# Fitting a nanobody to the copper chaperone PCu(A)C

The target is the copper chaperone PCu(A)C, or possibly one domain of it, from unclassified Ignavibacteria. The nanobody's site spans strands and loops rich in methionine, a flexible, hydrophobic residue.

Target sequence: MKFLLAVISLFFIQPDTIEIENAWIRNASTGMTTALFFDIINNGGKADTLSKVECSAAEIVQIHETFEDGDMMGMREVEAVIIEAHSTFSFKPMHHHVMLIKLKKDLKEGDKVDVVLQFNKAGKIKLQAEVKKMTMGKMKKNMH

Starting nanobody: EVQLVESGGGLVQAGGSLRLSCVASGIKSRLPVMAWYRQPPGNERDWVATIVGRITTYADSVKGRFTVSRDNAKNTLYLQMNSLEPEDTATYYCWDFFRDIWGQGTLVTVSS

A model of the two together, with the target as the first chain:
């Protein structure tokens, strides 16, 4: 029994899994658009693919990437993101991100939002993203 | 660096129309996630409308009256405001979501 449990535990904790860290969403109100960010850690020996993100807080959910086109930078929707073996792939501002378009409710600082990431090999991973306040930058009195 | 400059504000009678422009300059002018905000006198800044690629969303108070659009060739975001009401009086700002950059604003005054 001890030896069998140890073998089962080794299979459960082997680094052949996808882990998600630092999931957060910029605060926003009903009807607005915001973005979801996180780090994907592929501890496994094979590449995997993030193919879908689900978040019931928004009407439209899209994975976007930043690209360069000559001297221009832009963003576009992508259908999937490949996460290489033994790598970390970060979704962060000005890189890949998940757009949450037309929010169904207010997302206030401190709220936890349910998110599902769907991977081709690892399957569905459920997590909660923390809503964080977006700094609006410094503004002069006459600009507000 | 990228700068946003709003224009097209002014004095208009209730029921009238205005079109605001927001010109992006500096470099890399494709800003696929942009928004319009407004700040009524003595109040907090309120969200008006957002554009993400071709998808537009609007605050309930302006839906059906305001339309956001853009002209990528001119690096310009527009806000067409129809059926204006005195409550629409505000300084209107355009905003780039990811760079967190604001324009200086353009004043719209709607008189009864």
């Amino acid at each position: 029994m001890k030896f069998l449990l140890a073998v089962i535990s080794l299979f459960f904790i082997q680094p052949d899994t996808i882990e998600i860290e630092n999931a957060w969403i910029r605060n926003a109100s009903t009807g607005m658009t915001t973005a979801l960010f996180f780090d994907i850690i592929n501890n496994g020996g094979k590449a995997d693919t993030l193919s879908k993100v689900e978040c019931s807080a928004a009407e439209i959910v899209q994975i976007h990437e930043t690209f360069e086109d000559g001297d221009m930078m832009g963003m576009r929707e992508v259908e999937a993101v490949i996460i290489e073996a033994h790598s970390t792939f970060s979704f962060k501002p000005m890189h890949h991100h998940v757009m949450l378009i037309k929010l169904k409710k207010d997302l206030k600082e401190g709220d936890k939002v349910d998110v599902v990431l769907q991977f081709n090999k690892a399957g569905k991973i459920k997590l909660q993203a923390e809503v964080k306040k977006m700094t609006m930058g410094k503004m002069k009195k006459n600009m507000h | 660096e990228v700068q946003l400059v709003e224009s097209g504000g002014g004095l208009v009678q209730a029921g009238g129309s205005l079109r605001l422009s927001c010109v992006a300059s500096g470099i890399k002018s494709r800003l696929p996630v942009m928004a319009w905000y407004r700040q009524p006198p003595g109040n907090e800044r309120d969200w008006v409308a957002t554009i993400v690629g071709r998808i537009t969303t609007y605050a309930d108070s302006v839906k059906g009256r305001f339309t956001v659009s853009r002209d990528n060739a001119k690096n310009t975001l527009y806000l067409q405001m129809n059926s204006l009401e005195p409550e629409d009086t505000a300084t209107y700002y355009c905003w780039d979501f990811f760079r967190d950059i604001w324009g200086q604003g353009t004043l719209v005054t709607v008189s009864s």

All structures and binding changes here are computed, and none has been checked by measurement. Numbering runs sequentially along each chain, and residues belong to the nanobody unless assigned to the target. Each mutant is made from the running best and compared with it, replacing it only if predicted affinity improves.

## Mutant 1

Problem: What does mutating valine 33 to isoleucine in CDR1 do?

Solution: It is predicted to weaken binding. Both side chains touch target Met75 and Met99, so the contacts do not explain the loss.

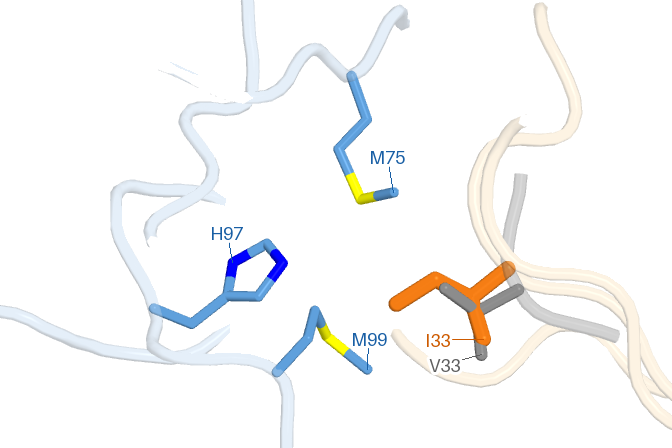
Valine 33 to isoleucine near target Met75 and Met99, with the old side chain gray, the new orange and target residues blue. In every panel, a dashed line is a polar contact in that particular model; the discussion ignores those that don't recur across predictions.

## Mutant 2

Problem: What about valine 52 to isoleucine in CDR2, with aspartate 100 to alanine in CDR3?

Solution: Predicted affinity decreases. Val52 originally meets target Thr33 and Ile101, and Asp100 meets target Met134. The mutant cannot be placed reliably, leaving the cause open.

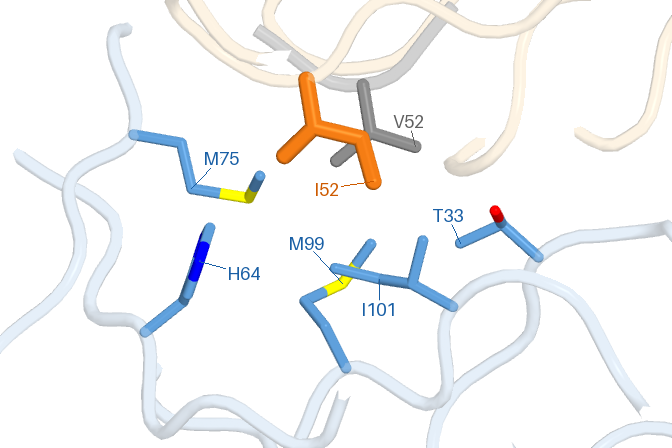
Valine 52 to isoleucine near target Thr33 and Ile101.

## Mutant 3

Problem: How does glycine 53 to leucine in CDR2 fare?

Solution: It is predicted to strengthen binding and becomes the running best. Glycine has no stable contact, whereas leucine reaches target His64, Met75 and Arg76. This packing apparently outweighs CDR1's lost contacts with target Asp71, Met72 and Met75.

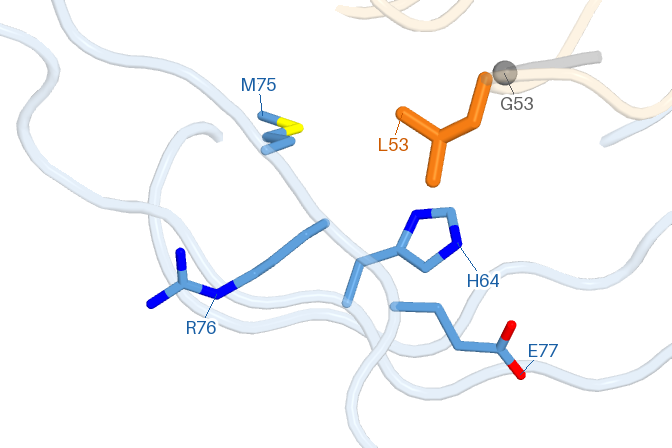
Glycine 53 to leucine near target His64, Met75 and Arg76.

## Mutant 4

Problem: What follows from proline 32 to serine in CDR1?

Solution: Predicted affinity increases, and serine is kept. Both residues touch target Met75, but Lys28 gains a backbone-to-backbone hydrogen bond with target Met73. Removing proline's rigid ring may let the loop settle.

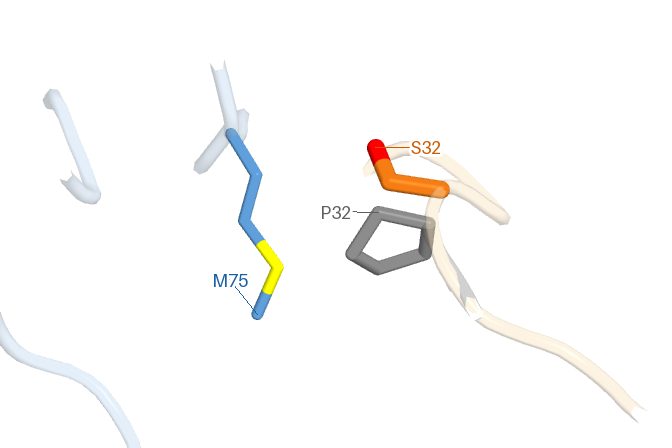
Proline 32 to serine beside target Met75.

## Mutant 5

Problem: Does lysine 28 to arginine in CDR1 matter?

Solution: Predicted affinity is about the same, so lysine stays. Arginine adds contact with target Asp71 while preserving the positive charge and the backbone bond to target Met73.

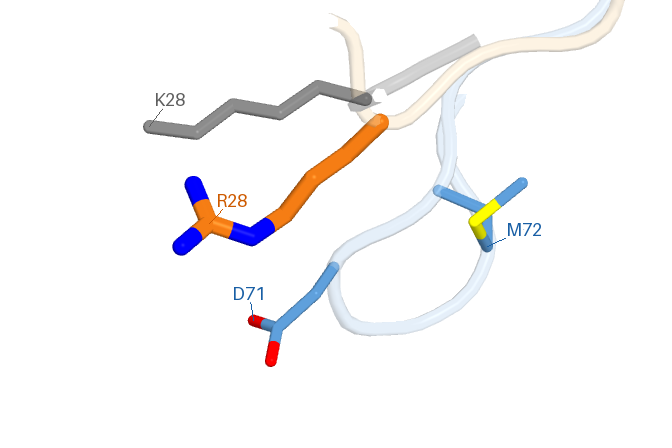
Lysine 28 to arginine near target Asp71 and Met72.

## Mutant 6

Problem: What happens with phenylalanine 98 to tryptophan in CDR3?

Solution: Predicted binding is essentially unchanged. The larger ring keeps target Phe37, Pro93 and His97, but trades target Met75, Met94 and Met99 for Met134, Met139 and Met143. Gains and losses plausibly cancel.

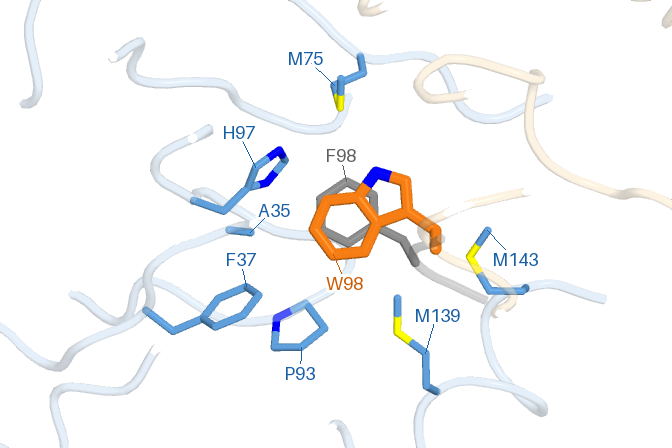
Phenylalanine 98 to tryptophan near target Phe37, His97 and Met139.

## Mutant 7

Problem: How does phenylalanine 97 to arginine in CDR3 affect binding?

Solution: The mutant is expected to be a much weaker binder. Phenylalanine rests against target Arg26, Thr34 and Ala35, and its backbone hydrogen-bonds to that arginine. The replacement keeps only the packing with target Thr34 and sets a positive charge beside target Arg26, suggesting repulsion as well as a poorer fit.

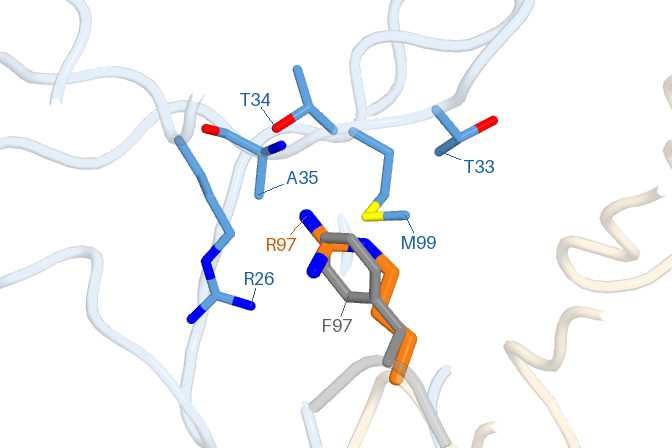
Phenylalanine 97 to arginine near target Arg26, Thr34 and Ala35.

## Mutant 8

Problem: What do isoleucine 27 to leucine and serine 32 to leucine do together in CDR1?

Solution: Predicted affinity holds roughly level, although the nanobody shifts. Leu32 adds target Gly74 and Met94, while position 27 releases target Met72. Lys28 and Arg30 lose their backbone-to-backbone bonds with target Met73, perhaps offsetting the new packing.

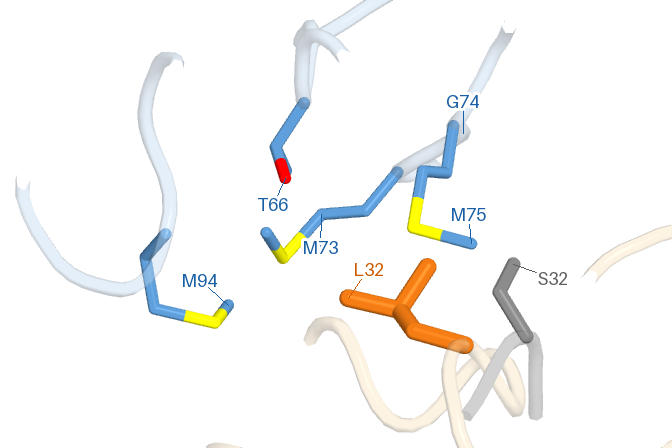
Serine 32 to leucine near target Gly74, Met75 and Met94.

## Mutant 9

Problem: What is the effect of lysine 28 to tyrosine in CDR1?

Solution: Binding is predicted to stay similar. Tyrosine lies against target Asp71, Met72 and Met73, possibly compensating for the backbone bonds that positions 28 and 30 lose with target Met73.

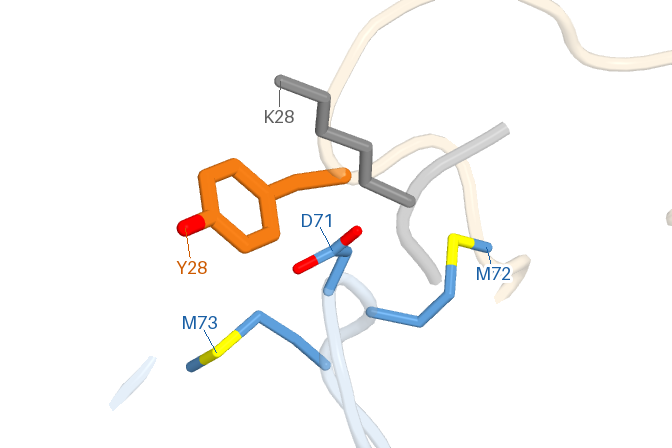
Lysine 28 to tyrosine near target Asp71, Met72 and Met73.

## Mutant 10

Problem: How do phenylalanine 98 to tyrosine and aspartate 100 to glutamate in CDR3 fare?

Solution: The mutant is predicted to bind more weakly. Tyr98 hydrogen-bonds to target His97, and Glu100 forms a salt bridge with target Arg26, whereas aspartate only grazes the target. However, position 98 loses target Phe37, Pro93 and Met99. The polar bonds may not repay that loss, though neither mutation is tested alone.

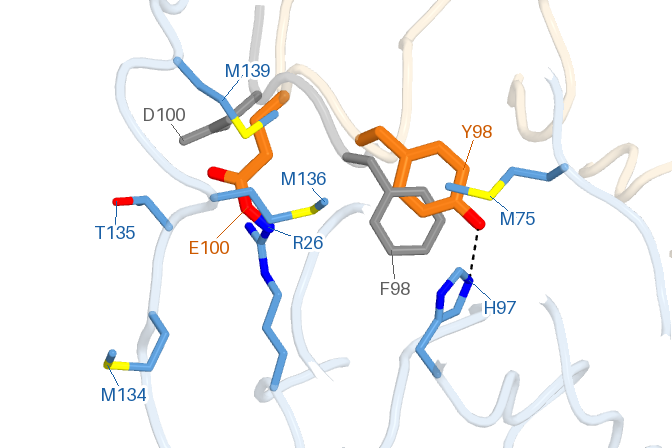
Phenylalanine 98 to tyrosine and aspartate 100 to glutamate near target His97 and Arg26.

## Mutant 11

Problem: What about isoleucine 27 to leucine with valine 33 to glycine in CDR1?

Solution: Predicted affinity decreases sharply. Position 27 again releases target Met72. Gly33 loses valine's contact with target Met99 and merely brushes target Met75, while Phe98 leaves target His97 and Met99. Removing valine may open a gap, but its share is not isolated.

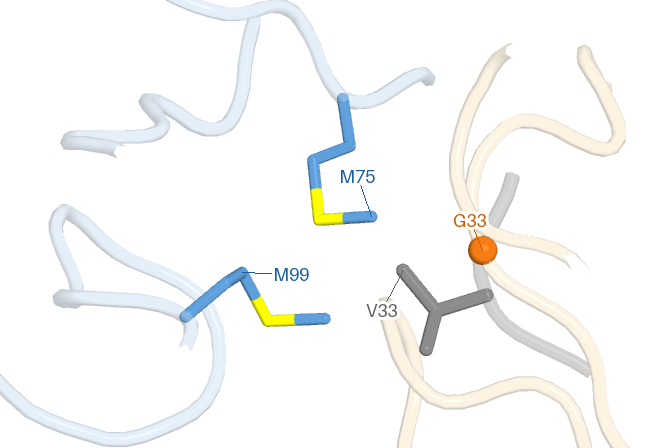
Valine 33 to glycine near target Met75 and Met99.

## Mutant 12

Problem: What follows from phenylalanine 98 to leucine and arginine 99 to leucine in CDR3?

Solution: The mutant is predicted to bind far more tightly and becomes the running best. Leu98 keeps target Met75 and Met94, exchanging the ring's other partners for target Thr66, Met73 and Gly74. Leu99 settles against target Met94, which arginine only skims, and Ser32 gains a hydrogen bond to the backbone of target Met75. Branched hydrophobic side chains seem to suit this methionine patch, with credit going to the pair.

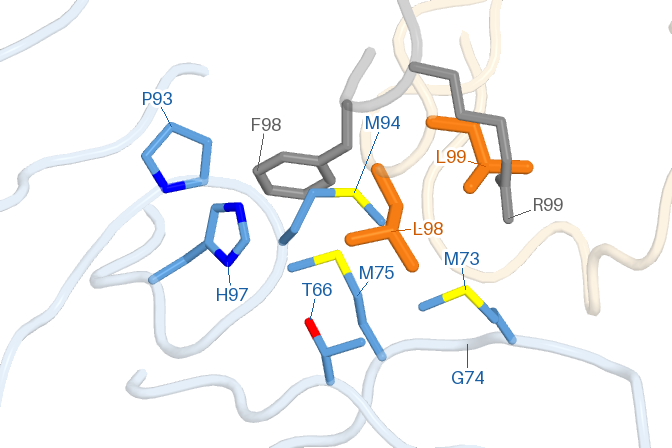
Phenylalanine 98 to leucine and arginine 99 to leucine near target Met73, Met75 and Met94.

## Mutant 13

Problem: What happens with leucine 53 to arginine in CDR2 and leucine 98 to phenylalanine in CDR3?

Solution: Together they are predicted to weaken binding greatly. Arg53 hydrogen-bonds to the backbone of target Met75, but loses target His64 and remains beside the target's positive Arg76. Phe98 returns to target Phe37, His97 and Met99, leaving target Thr66, Met73 and Gly74. Either mutation could be responsible.

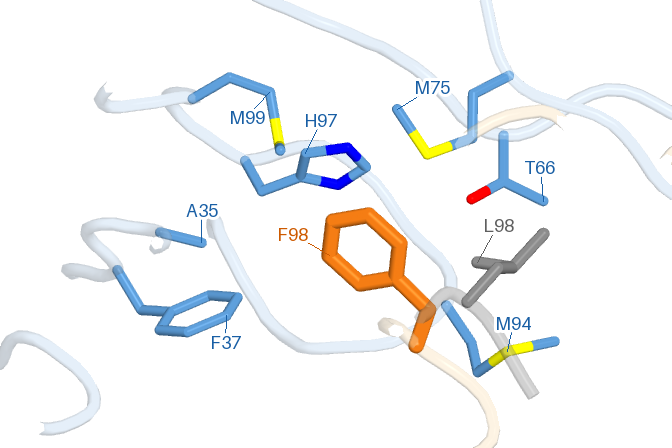
Leucine 98 to phenylalanine near target Phe37, Thr66 and His97.

## Mutant 14

Problem: How does tryptophan 95 to arginine in CDR3 affect binding?

Solution: The mutant is expected to be a weaker binder. Tryptophan's contact with target Met136 disappears, and a positive charge again approaches target Arg26. Both probably contribute.

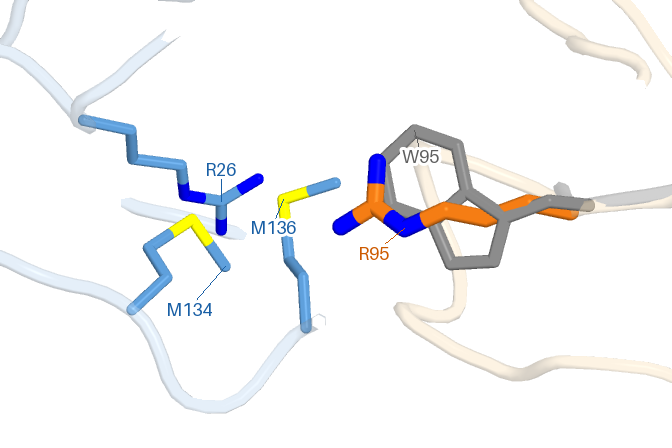
Tryptophan 95 to arginine near target Arg26 and Met136.

## Mutant 15

Problem: With Leu98 and Leu99 present, what does lysine 28 to arginine do?

Solution: Predicted affinity again hardly moves. Both residues touch target Met72 and bond to the backbone of target Met73. An added backbone bond with target Asp71 brings no evident benefit.

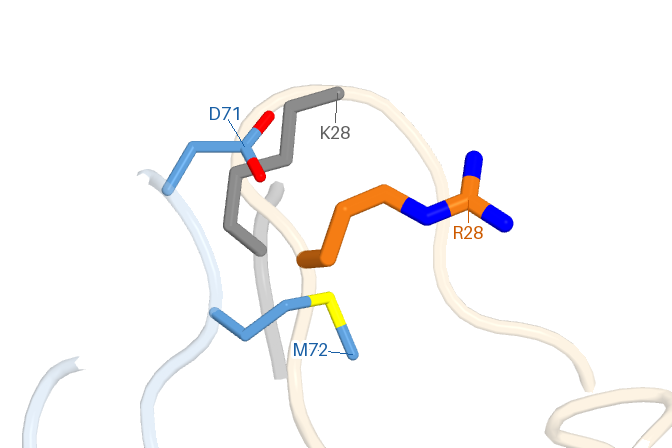
Lysine 28 to arginine beside target Asp71 and Met72.

## Mutant 16

Problem: What is the effect of arginine 30 to tyrosine in CDR1?

Solution: Binding is predicted to remain comparable, so arginine stays. A hydrogen bond replaces the salt bridge to target Asp69. Packing against target Phe67, Met72 and Gly74 survives, as does the backbone bond to target Met73, suggesting that the charge is dispensable.

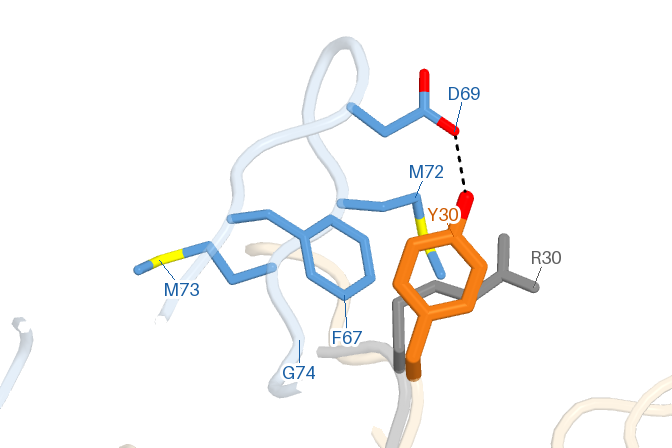
Arginine 30 to tyrosine near target Phe67, Asp69 and Met73.

## What this target wants

The overall best is mutant 12, predicted to bind far more tightly than the start. It carries proline 32 to serine, glycine 53 to leucine, phenylalanine 98 to leucine and arginine 99 to leucine.

Final nanobody: EVQLVESGGGLVQAGGSLRLSCVASGIKSRLSVMAWYRQPPGNERDWVATIVLRITTYADSVKGRFTVSRDNAKNTLYLQMNSLEPEDTATYYCWDFLLDIWGQGTLVTVSS

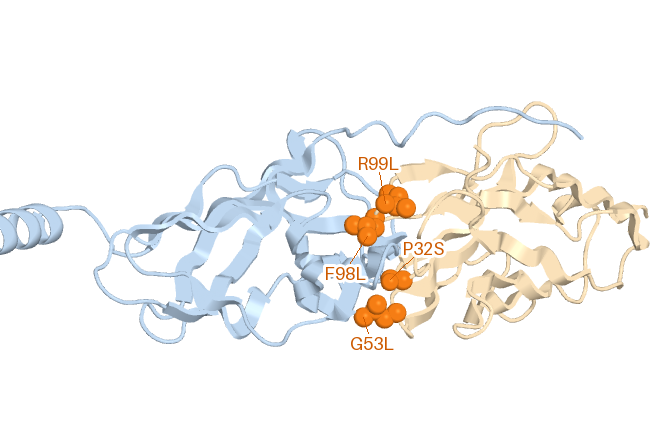
The final complex, with the target pale blue, the nanobody pale orange and the mutated side chains as orange spheres.

The predictions favor well-fitted hydrophobic side chains: Leu53 against target His64 and Arg76, and Leu98 with Leu99 around target Met94. They also favor keeping Trp95 on target Met136, Phe97 on target Thr34 and Ala35, and Val33, where even isoleucine fares worse.

In CDR1, they favor serine over proline at position 32, apparently supporting backbone bonds to target Met73 and Met75. Positions 28 and 30 tolerate either a positive side chain or tyrosine.

The predictions argue against arginine at positions 95 and 97, near target Arg26, and more tentatively against giving up hydrophobic packing for new polar bonds.